Engineer: The target is a DUF4911 domain-containing protein from Syntrophobacteraceae: MDPRRCSVYEVVLNPASIHLLTSIVEAYEGVGTVTTVDRRLALVHISTAPGCEDVVRAVVEAERLRLGIRSVRETNRFAP

The starting antibody Fv, numbered sequentially along each chain, is: VH: EVQLQQSGAELVKPGASVKLSCTASGFTLTNGKIHWVKQRPEQGLEWIGRIDLGNGNTKYDPKFQGKATITADTSSNSAYLQLSSLTSEDTAVYYCSRLFGPGPEDYWGQGTLVTVSA VL: DIQMTQSPSSLSASLGGKVTITCKASQDVQRLVAWYQHKPGKGPRLLIHYASLLAPGIPSRFSGSGSGRDYSFSISNLEPEDIATYYCLQIFSLKTFGGGTKLEIK

Backbone model:
Amino acid sequence: MDPRRCSVYEVVLNPASIHLLTSIVEAYEGVGTVTTVDRRLALVHISTAPGCEDVVRAVVEAERLRLGIRSVRETNRFAP
Amino acid sequence: EVQLQQSGAELVKPGASVKLSCTASGFTLTNGKIHWVKQRPEQGLEWIGRIDLGNGNTKYDPKFQGKATITADTSSNSAYLQLSSLTSEDTAVYYCSRLFGPGPEDYWGQGTLVTVSA
Amino acid sequence: DIQMTQSPSSLSASLGGKVTITCKASQDVQRLVAWYQHKPGKGPRLLIHYASLLAPGIPSRFSGSGSGRDYSFSISNLEPEDIATYYCLQIFSLKTFGGGTKLEIK
Repeated sequence: MDPRRCSVYEVVLNPASIHLLTSIVEAYEGVGTVTTVDRRLALVHISTAPGCEDVVRAVVEAERLRLGIRSVRETNRFAP
Repeated sequence: EVQLQQSGAELVKPGASVKLSCTASGFTLTNGKIHWVKQRPEQGLEWIGRIDLGNGNTKYDPKFQGKATITADTSSNSAYLQLSSLTSEDTAVYYCSRLFGPGPEDYWGQGTLVTVSA
Repeated sequence: DIQMTQSPSSLSASLGGKVTITCKASQDVQRLVAWYQHKPGKGPRLLIHYASLLAPGIPSRFSGSGSGRDYSFSISNLEPEDIATYYCLQIFSLKTFGGGTKLEIK
């Protein structure tokens, strides 16, 4: 098994809310990084630091309705 | 165990400068951010600023621009707060902290009392 | 600068009772509010983050709520060790503490 795995949350949301999701996640300073994958689809990735998955999931679920989050999918990424 | 250890109390004269230290014990300061917080007697907490250990960048509350300088030295596993041009308004306890660092807990130092007296 | 107006500045309550403290932000802080307990001679202790999420190891008798500009924090089943000063903190833009609430238990 590759010990350098990190969790990536693939989130589809209201395009107007991408900057807000980014600000919320990054306010924790070291929990995760938000990357816009496709601006038209409003698809973003939240690359989550090891051990911070519960925090990221809790924040995303608390904001699902307000940010218009239509889907959340956890994927695994290996560090480059 | 895991701690942030702060330097001892300081008694200083108005107009002087002081440099406070915050040293990690039980872990290494290699990344993340170190924050400094002020508490005057019978007053609340005030955020002073922080340093990003990965790149050395600092941010300050505007009220502390020109008053406070935050630095770090990863080789000594320490962060520092320098206060300049001291006045009686600077008499306070100063805390260092890893606010919202990776993982489930904050770490705070024990605080350092600075007393500015003529 | 974002201001946090915390109320009340002090309060007194009985053991086993419940207290509620509020903070009002000068602008929408997007639920990026934490609550801290502070006792003399110790560093502050994180109780609640993201308005309502319990920090690890914190008893469920502590709770928080709110959104936008308006936030509250409650302690139920008050115990003697809850004697402390409590602070809200916004982390949306820089960091700003509320003025604090001194809790006494009679």

Analyst: All structures and outcomes here come from computation, not from experiment.

Engineer: Light-chain L32 rests against target I24 and A27, while light-chain H49 touches and hydrogen-bonds to target Y28. Is combining L32Y and H49R harmful or helpful?

Analyst: Very harmful, apparently: the prediction no longer settles on a reliable complex. Tyrosine may crowd the target helix, or arginine may disturb the fit around Y28, but the two effects can't be separated.

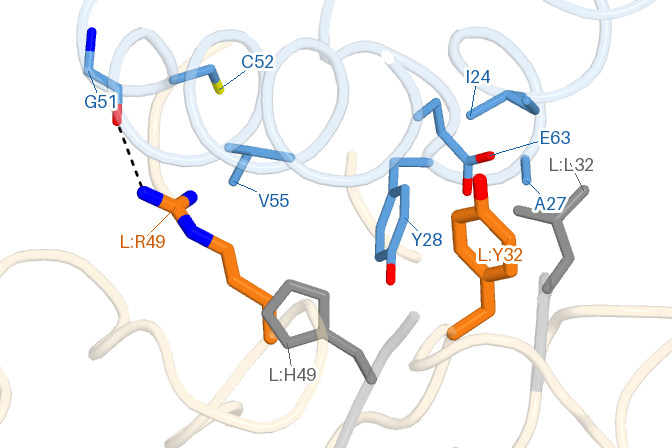
Light-chain L32Y and H49R near target I24, A27 and Y28, with old side chains gray, new ones orange and target residues blue. In every panel, a dashed line is a polar contact in that particular model; some don't hold up in repeat predictions, and the text doesn't count them.

Engineer: Can light-chain L32N alone, at that same contact with target I24 and A27, be regarded as beneficial?

Analyst: No, it is predicted to be severely detrimental, with no dependable placement on the target. Asparagine is close to leucine in size but polar, which suggests that this patch needs a hydrophobic partner.

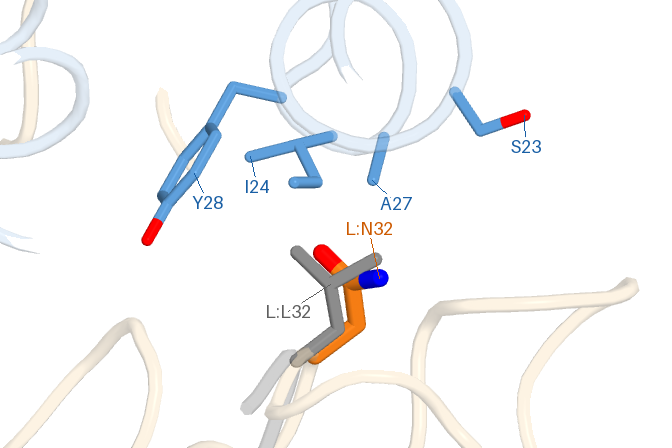
Light-chain L32N with target S23, I24, A27 and Y28.

Engineer: Light-chain I91 also leans on target A27. Would swapping the starting design for the I91K variant improve our hit?

Analyst: No, it's a lateral change in the predictions, so it isn't kept. Lysine only grazes A27, so that particular contact probably contributes little.

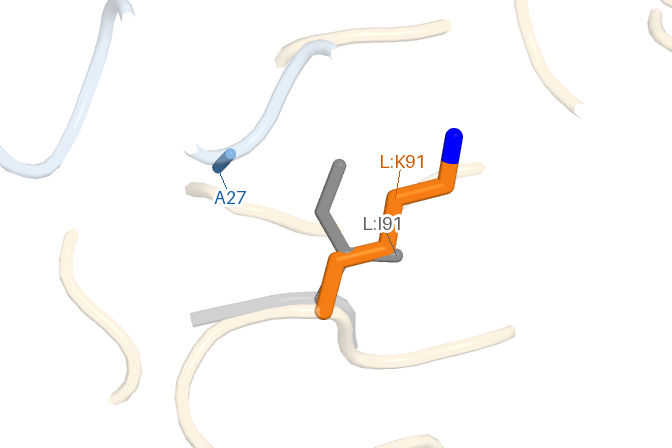
Light-chain I91K beside target A27.

Engineer: Heavy-chain F100, in CDR-H3, lies against target Y28. Is F100L harmful or helpful?

Analyst: Neither, apparently, and F100 stays. Leucine gives up the modelled packing on Y28, while its backbone hydrogen-bonds to the backbone of target E29. One contact may offset the other.

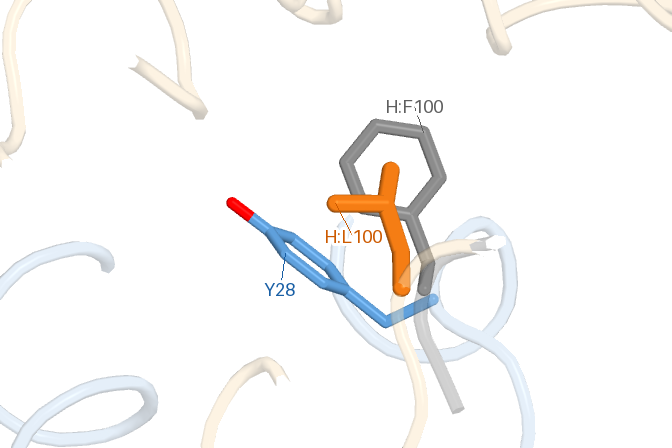
Heavy-chain F100L beside target Y28.

Engineer: Light-chain Y50 covers target I24, Y28, V59 and E63, and hydrogen-bonds to E63. Light-chain F92 has no consistent contact. Can Y50R with F92Y be regarded as beneficial?

Analyst: No, the pair is predicted to be strongly detrimental, and the binding mode becomes uncertain. I suspect Y50R, since arginine could pair with E63 but would poorly replace a ring spanning hydrophobic residues. F92Y isn't cleared, though.

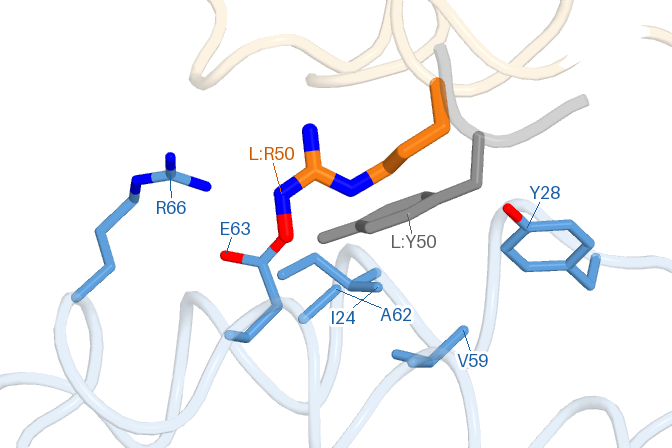
Light-chain Y50R with target I24, Y28, V59 and E63.

Engineer: Heavy-chain H35 hydrogen-bonds to target E29. Would moving to H35K improve our hit?

Analyst: No, it's a sideways move in the model, so H35 remains. Despite its positive charge, lysine finds no lasting partner, while heavy-chain G103 gains a backbone hydrogen bond with target G51. The histidine's bond seems dispensable.

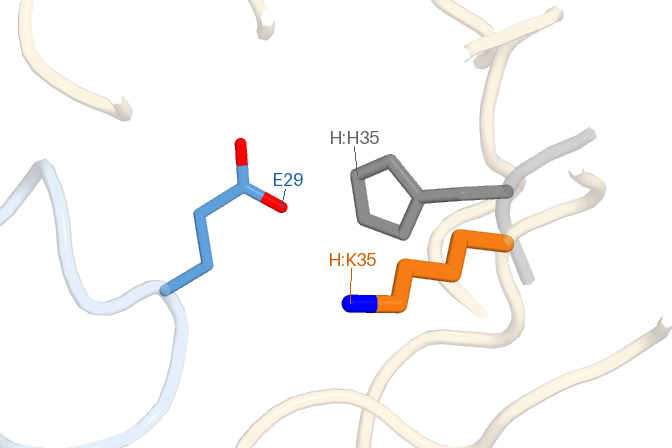
Heavy-chain H35K near target E29.

Engineer: Back at heavy-chain F100 and its contact with target Y28, is F100Y harmful or helpful?

Analyst: Neither, by the prediction, and it isn't adopted. Tyrosine only brushes target Y28 and E29, while heavy-chain P102 settles against target Y28 and V55. The loop seems able to redistribute its contacts at little cost.

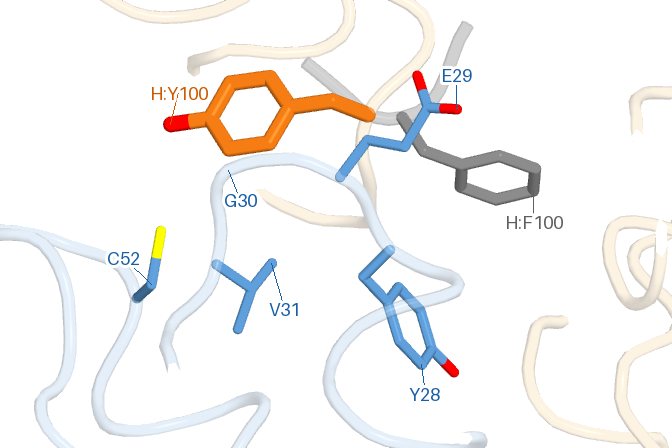
Heavy-chain F100Y with target Y28, E29 and G30.

Engineer: Heavy-chain K33 lies against target E29, and light-chain L53 against target A58. Can K33F together with L53I be regarded as beneficial?

Analyst: Yes, the pair is predicted to be beneficial and becomes the working design. F33 covers target E29 and G30, and I53 reaches target V59 as well as A58. Target E29 loses its bond to heavy-chain H35 but gains a salt bridge with heavy-chain R50, and light-chain I91 now meets target Y28. Broader packing may explain the gain, though neither mutation can take sole credit.

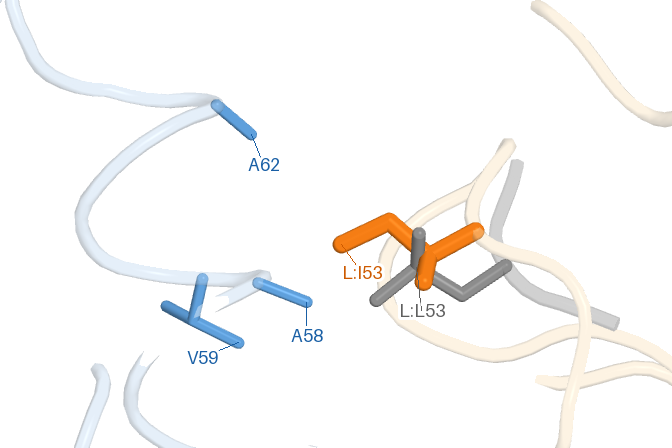
Light-chain L53I with target A58, V59 and A62.

Engineer: With light-chain I53 now on target A58 and V59, would swapping the working design for the I53Y variant improve our hit?

Analyst: Yes, a predicted improvement, and it is carried forward. Tyrosine lies across target A58 and A62, whose small side chains plausibly leave room for a flat ring on the helix. Light-chain H49 also shifts its packing and hydrogen bond from target Y28 to D54, and heavy-chain K59 gains a salt bridge with target E29, so the benefit may not be purely local.

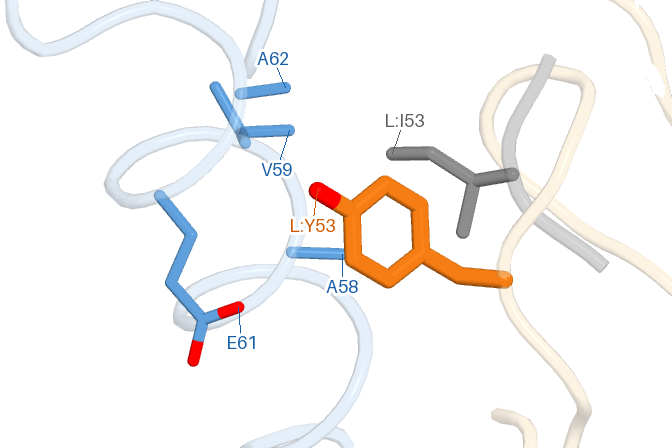
Light-chain I53Y with target A58, V59, E61 and A62.

Engineer: Heavy-chain R50 touches target E29 and forms that salt bridge, while heavy-chain P102 skims target G51, C52 and D54. Is R50L with P102I harmful or helpful?

Analyst: Harmful, apparently, so both are dropped. In the model, I102 packs on G51, and L50 still touches E29 but cannot pair with its charge. Heavy-chain K59 loses its bridge to E29 too, and light-chain K95 loses a hydrogen bond to the backbone of target A27. Weaker charge pairing is a likely cause, although replacing proline could also unsettle the loop.

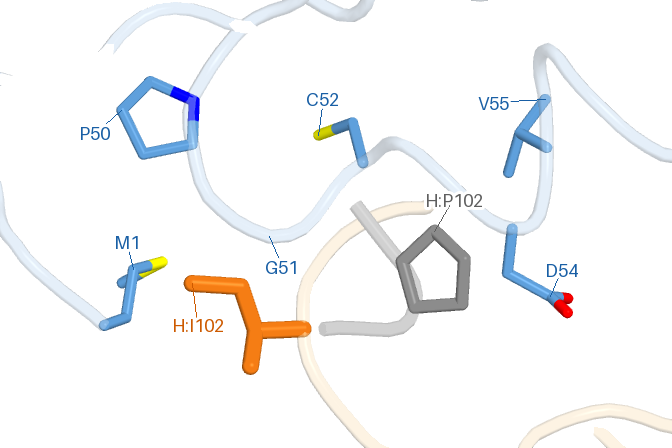
Heavy-chain P102I with target P50, G51, C52, D54 and V55.

Engineer: Light-chain Q30 hydrogen-bonds to target R66. Can Q30H be regarded as beneficial?

Analyst: No, it is predicted to be detrimental, and Q30 stays. Histidine rests on target L20 but loses the bond to R66. Glutamine's flexible amide is probably better placed to accept a hydrogen bond from arginine.

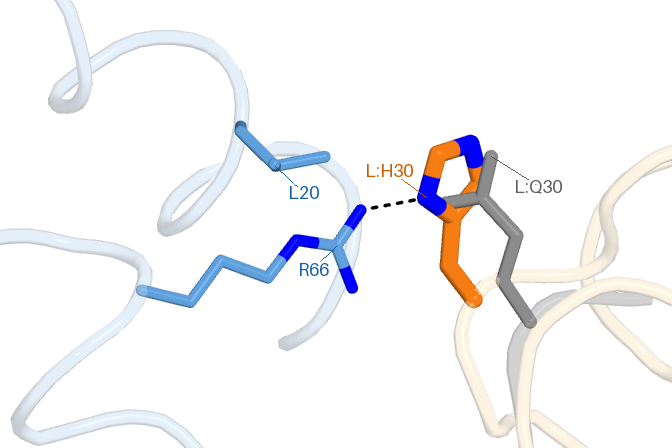
Light-chain Q30H with target L20 and R66.

Engineer: Heavy-chain G32 makes only glancing contact with target G30. Would adopting G32N improve our hit?

Analyst: No, the computed change is lateral, and the working design stands. Asparagine makes no persistent contact, so the added side chain seems to have nothing to engage.

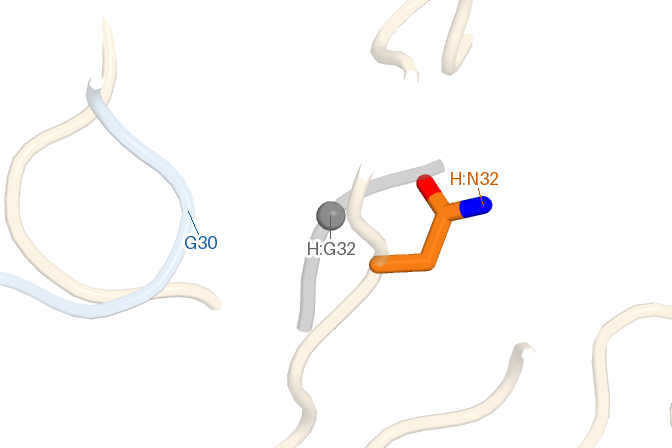
Heavy-chain G32N near target G30.

Engineer: Heavy-chain F100 sits on target Y28, and light-chain L32 now sits on target A27 and Y28. Is F100Y with L32Q harmful or helpful?

Analyst: Very harmful, the predictions say, so neither is kept. Y100 still packs on Y28, but Q32 hardly reaches target I24 and A27, and light-chain Y50 loses a backbone hydrogen bond with target Y28. F100Y alone is neutral in the starting design, so L32Q is the likelier culprit, echoing the polar L32N.

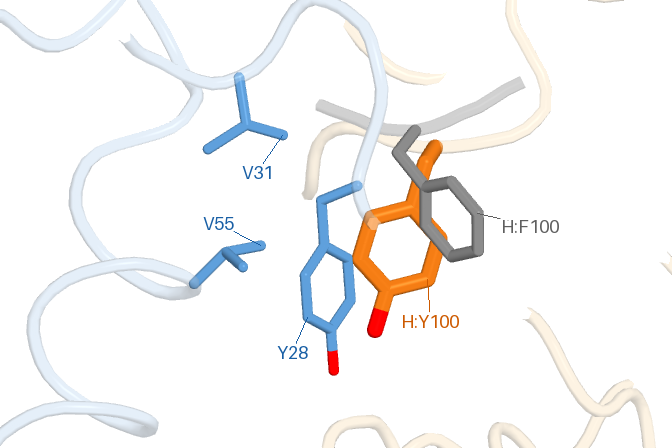
Heavy-chain F100Y with target Y28, V31 and V55.

Engineer: Heavy-chain P104 has no stable contact, and light-chain L32 is still against target A27 and Y28. Can P104L with L32V be regarded as beneficial?

Analyst: Yes, it is predicted to be beneficial, and this becomes the working design. L104 makes a new hydrophobic contact with target V55, and V32 fits against target I24 and Y28. Light-chain Q30 picks up target L20 and I24, and light-chain R31 forms a salt bridge with target E63. Light-chain H49 lets go of target D54, and light-chain Y50 loses its backbone bond with target Y28. The added nonpolar packing probably outweighs those losses, but each mutation's share is unknown.

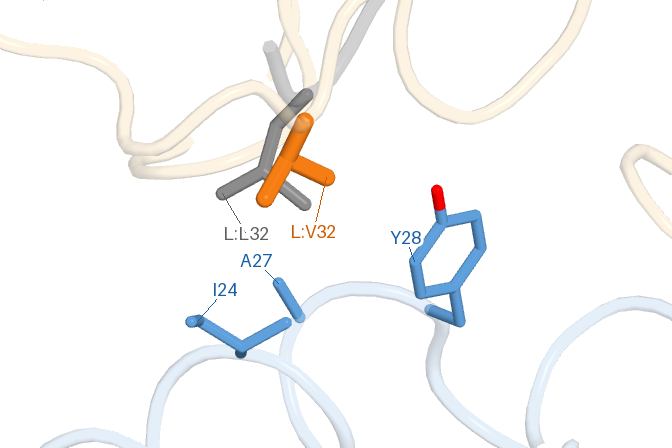
Light-chain L32V with target I24, A27 and Y28.

Engineer: Light-chain R31 has that bridge to target E63, and light-chain F92 now touches target S23. Would swapping in R31P and F92R improve our hit?

Analyst: No, a large predicted setback, leaving no trustworthy complex to inspect. Proline removes the positive charge and may distort CDR-L1, while arginine at 92 puts a charge where a ring was packing. Either could be responsible, and both are discarded.

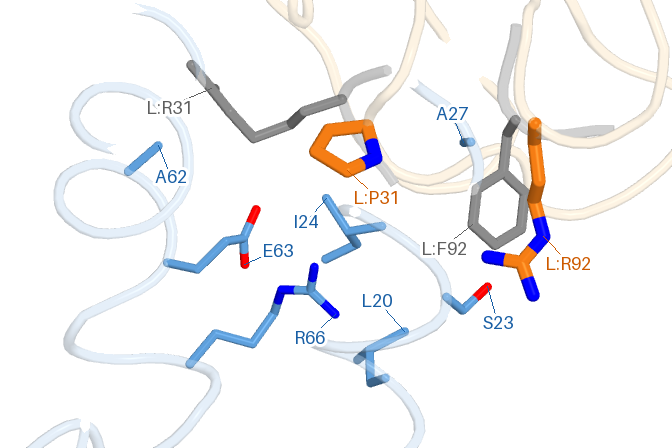
Light-chain F92R and R31P with target S23, A27, E63 and R66.

Engineer: Starting again from light-chain R31 paired with target E63, and light-chain I91 against target Y28, is R31T with I91P harmful or helpful?

Analyst: Very harmful, apparently, and again no convincing binding mode is predicted. Both designs that remove R31 fare this way, which points to its salt bridge. However, each also introduces a proline into a binding loop, so the case isn't settled.

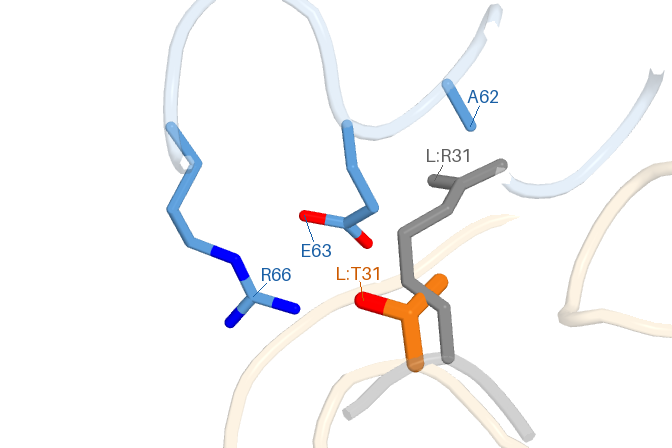
Light-chain R31T with target A62, E63 and R66.

Engineer: Which design comes out best overall?

Analyst: The one carrying heavy-chain K33F and P104L with light-chain L32V and L53Y. It is predicted to engage the target far better than the start, with moderate confidence in the modelled interface. Its sequence is: VH: EVQLQQSGAELVKPGASVKLSCTASGFTLTNGFIHWVKQRPEQGLEWIGRIDLGNGNTKYDPKFQGKATITADTSSNSAYLQLSSLTSEDTAVYYCSRLFGPGLEDYWGQGTLVTVSA VL: DIQMTQSPSSLSASLGGKVTITCKASQDVQRVVAWYQHKPGKGPRLLIHYASYLAPGIPSRFSGSGSGRDYSFSISNLEPEDIATYYCLQIFSLKTFGGGTKLEIK

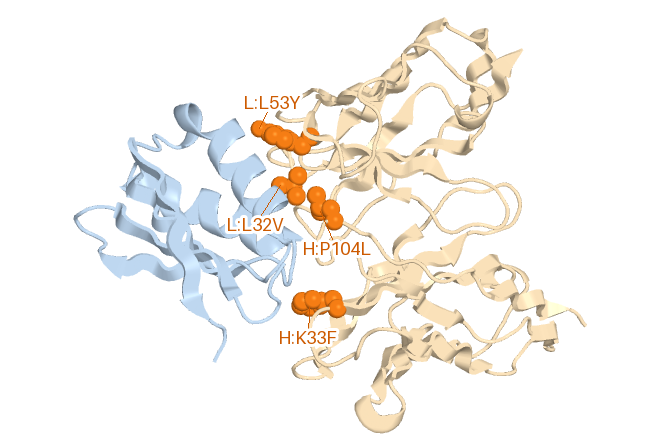
The whole final complex, with the target pale blue, the binder pale orange and side chains that differ from the start as orange spheres.

Engineer: What does this target want from a binder?

Analyst: The predictions favor nonpolar coverage of its helices. Target I24 and Y28 suit an aliphatic residue at light-chain 32, such as valine or leucine, alongside light-chain Y50, which also spans target A58, V59 and A62 and hydrogen-bonds to target E63. Tyrosine at light-chain 53 suits the two alanines. Heavy-chain L104 on target V55 and heavy-chain F33 over target E29 and G30 extend the packing, though each arrives with another mutation.

Around that surface, they favor matched polar partners: heavy-chain R50 and K59 and light-chain K95 for target E29, light-chain R31 for target E63, and light-chain Q30 for target R66. Heavy-chain 32, 35 and 100 and light-chain 91 tolerate the single substitutions tried, without gain.

They argue most clearly against polar amides at light-chain 32 and histidine at light-chain 30. On evidence from paired mutations only, they also discourage replacing light-chain Y50, removing the arginines that face the target's glutamates, and putting proline at light-chain 31 or 91.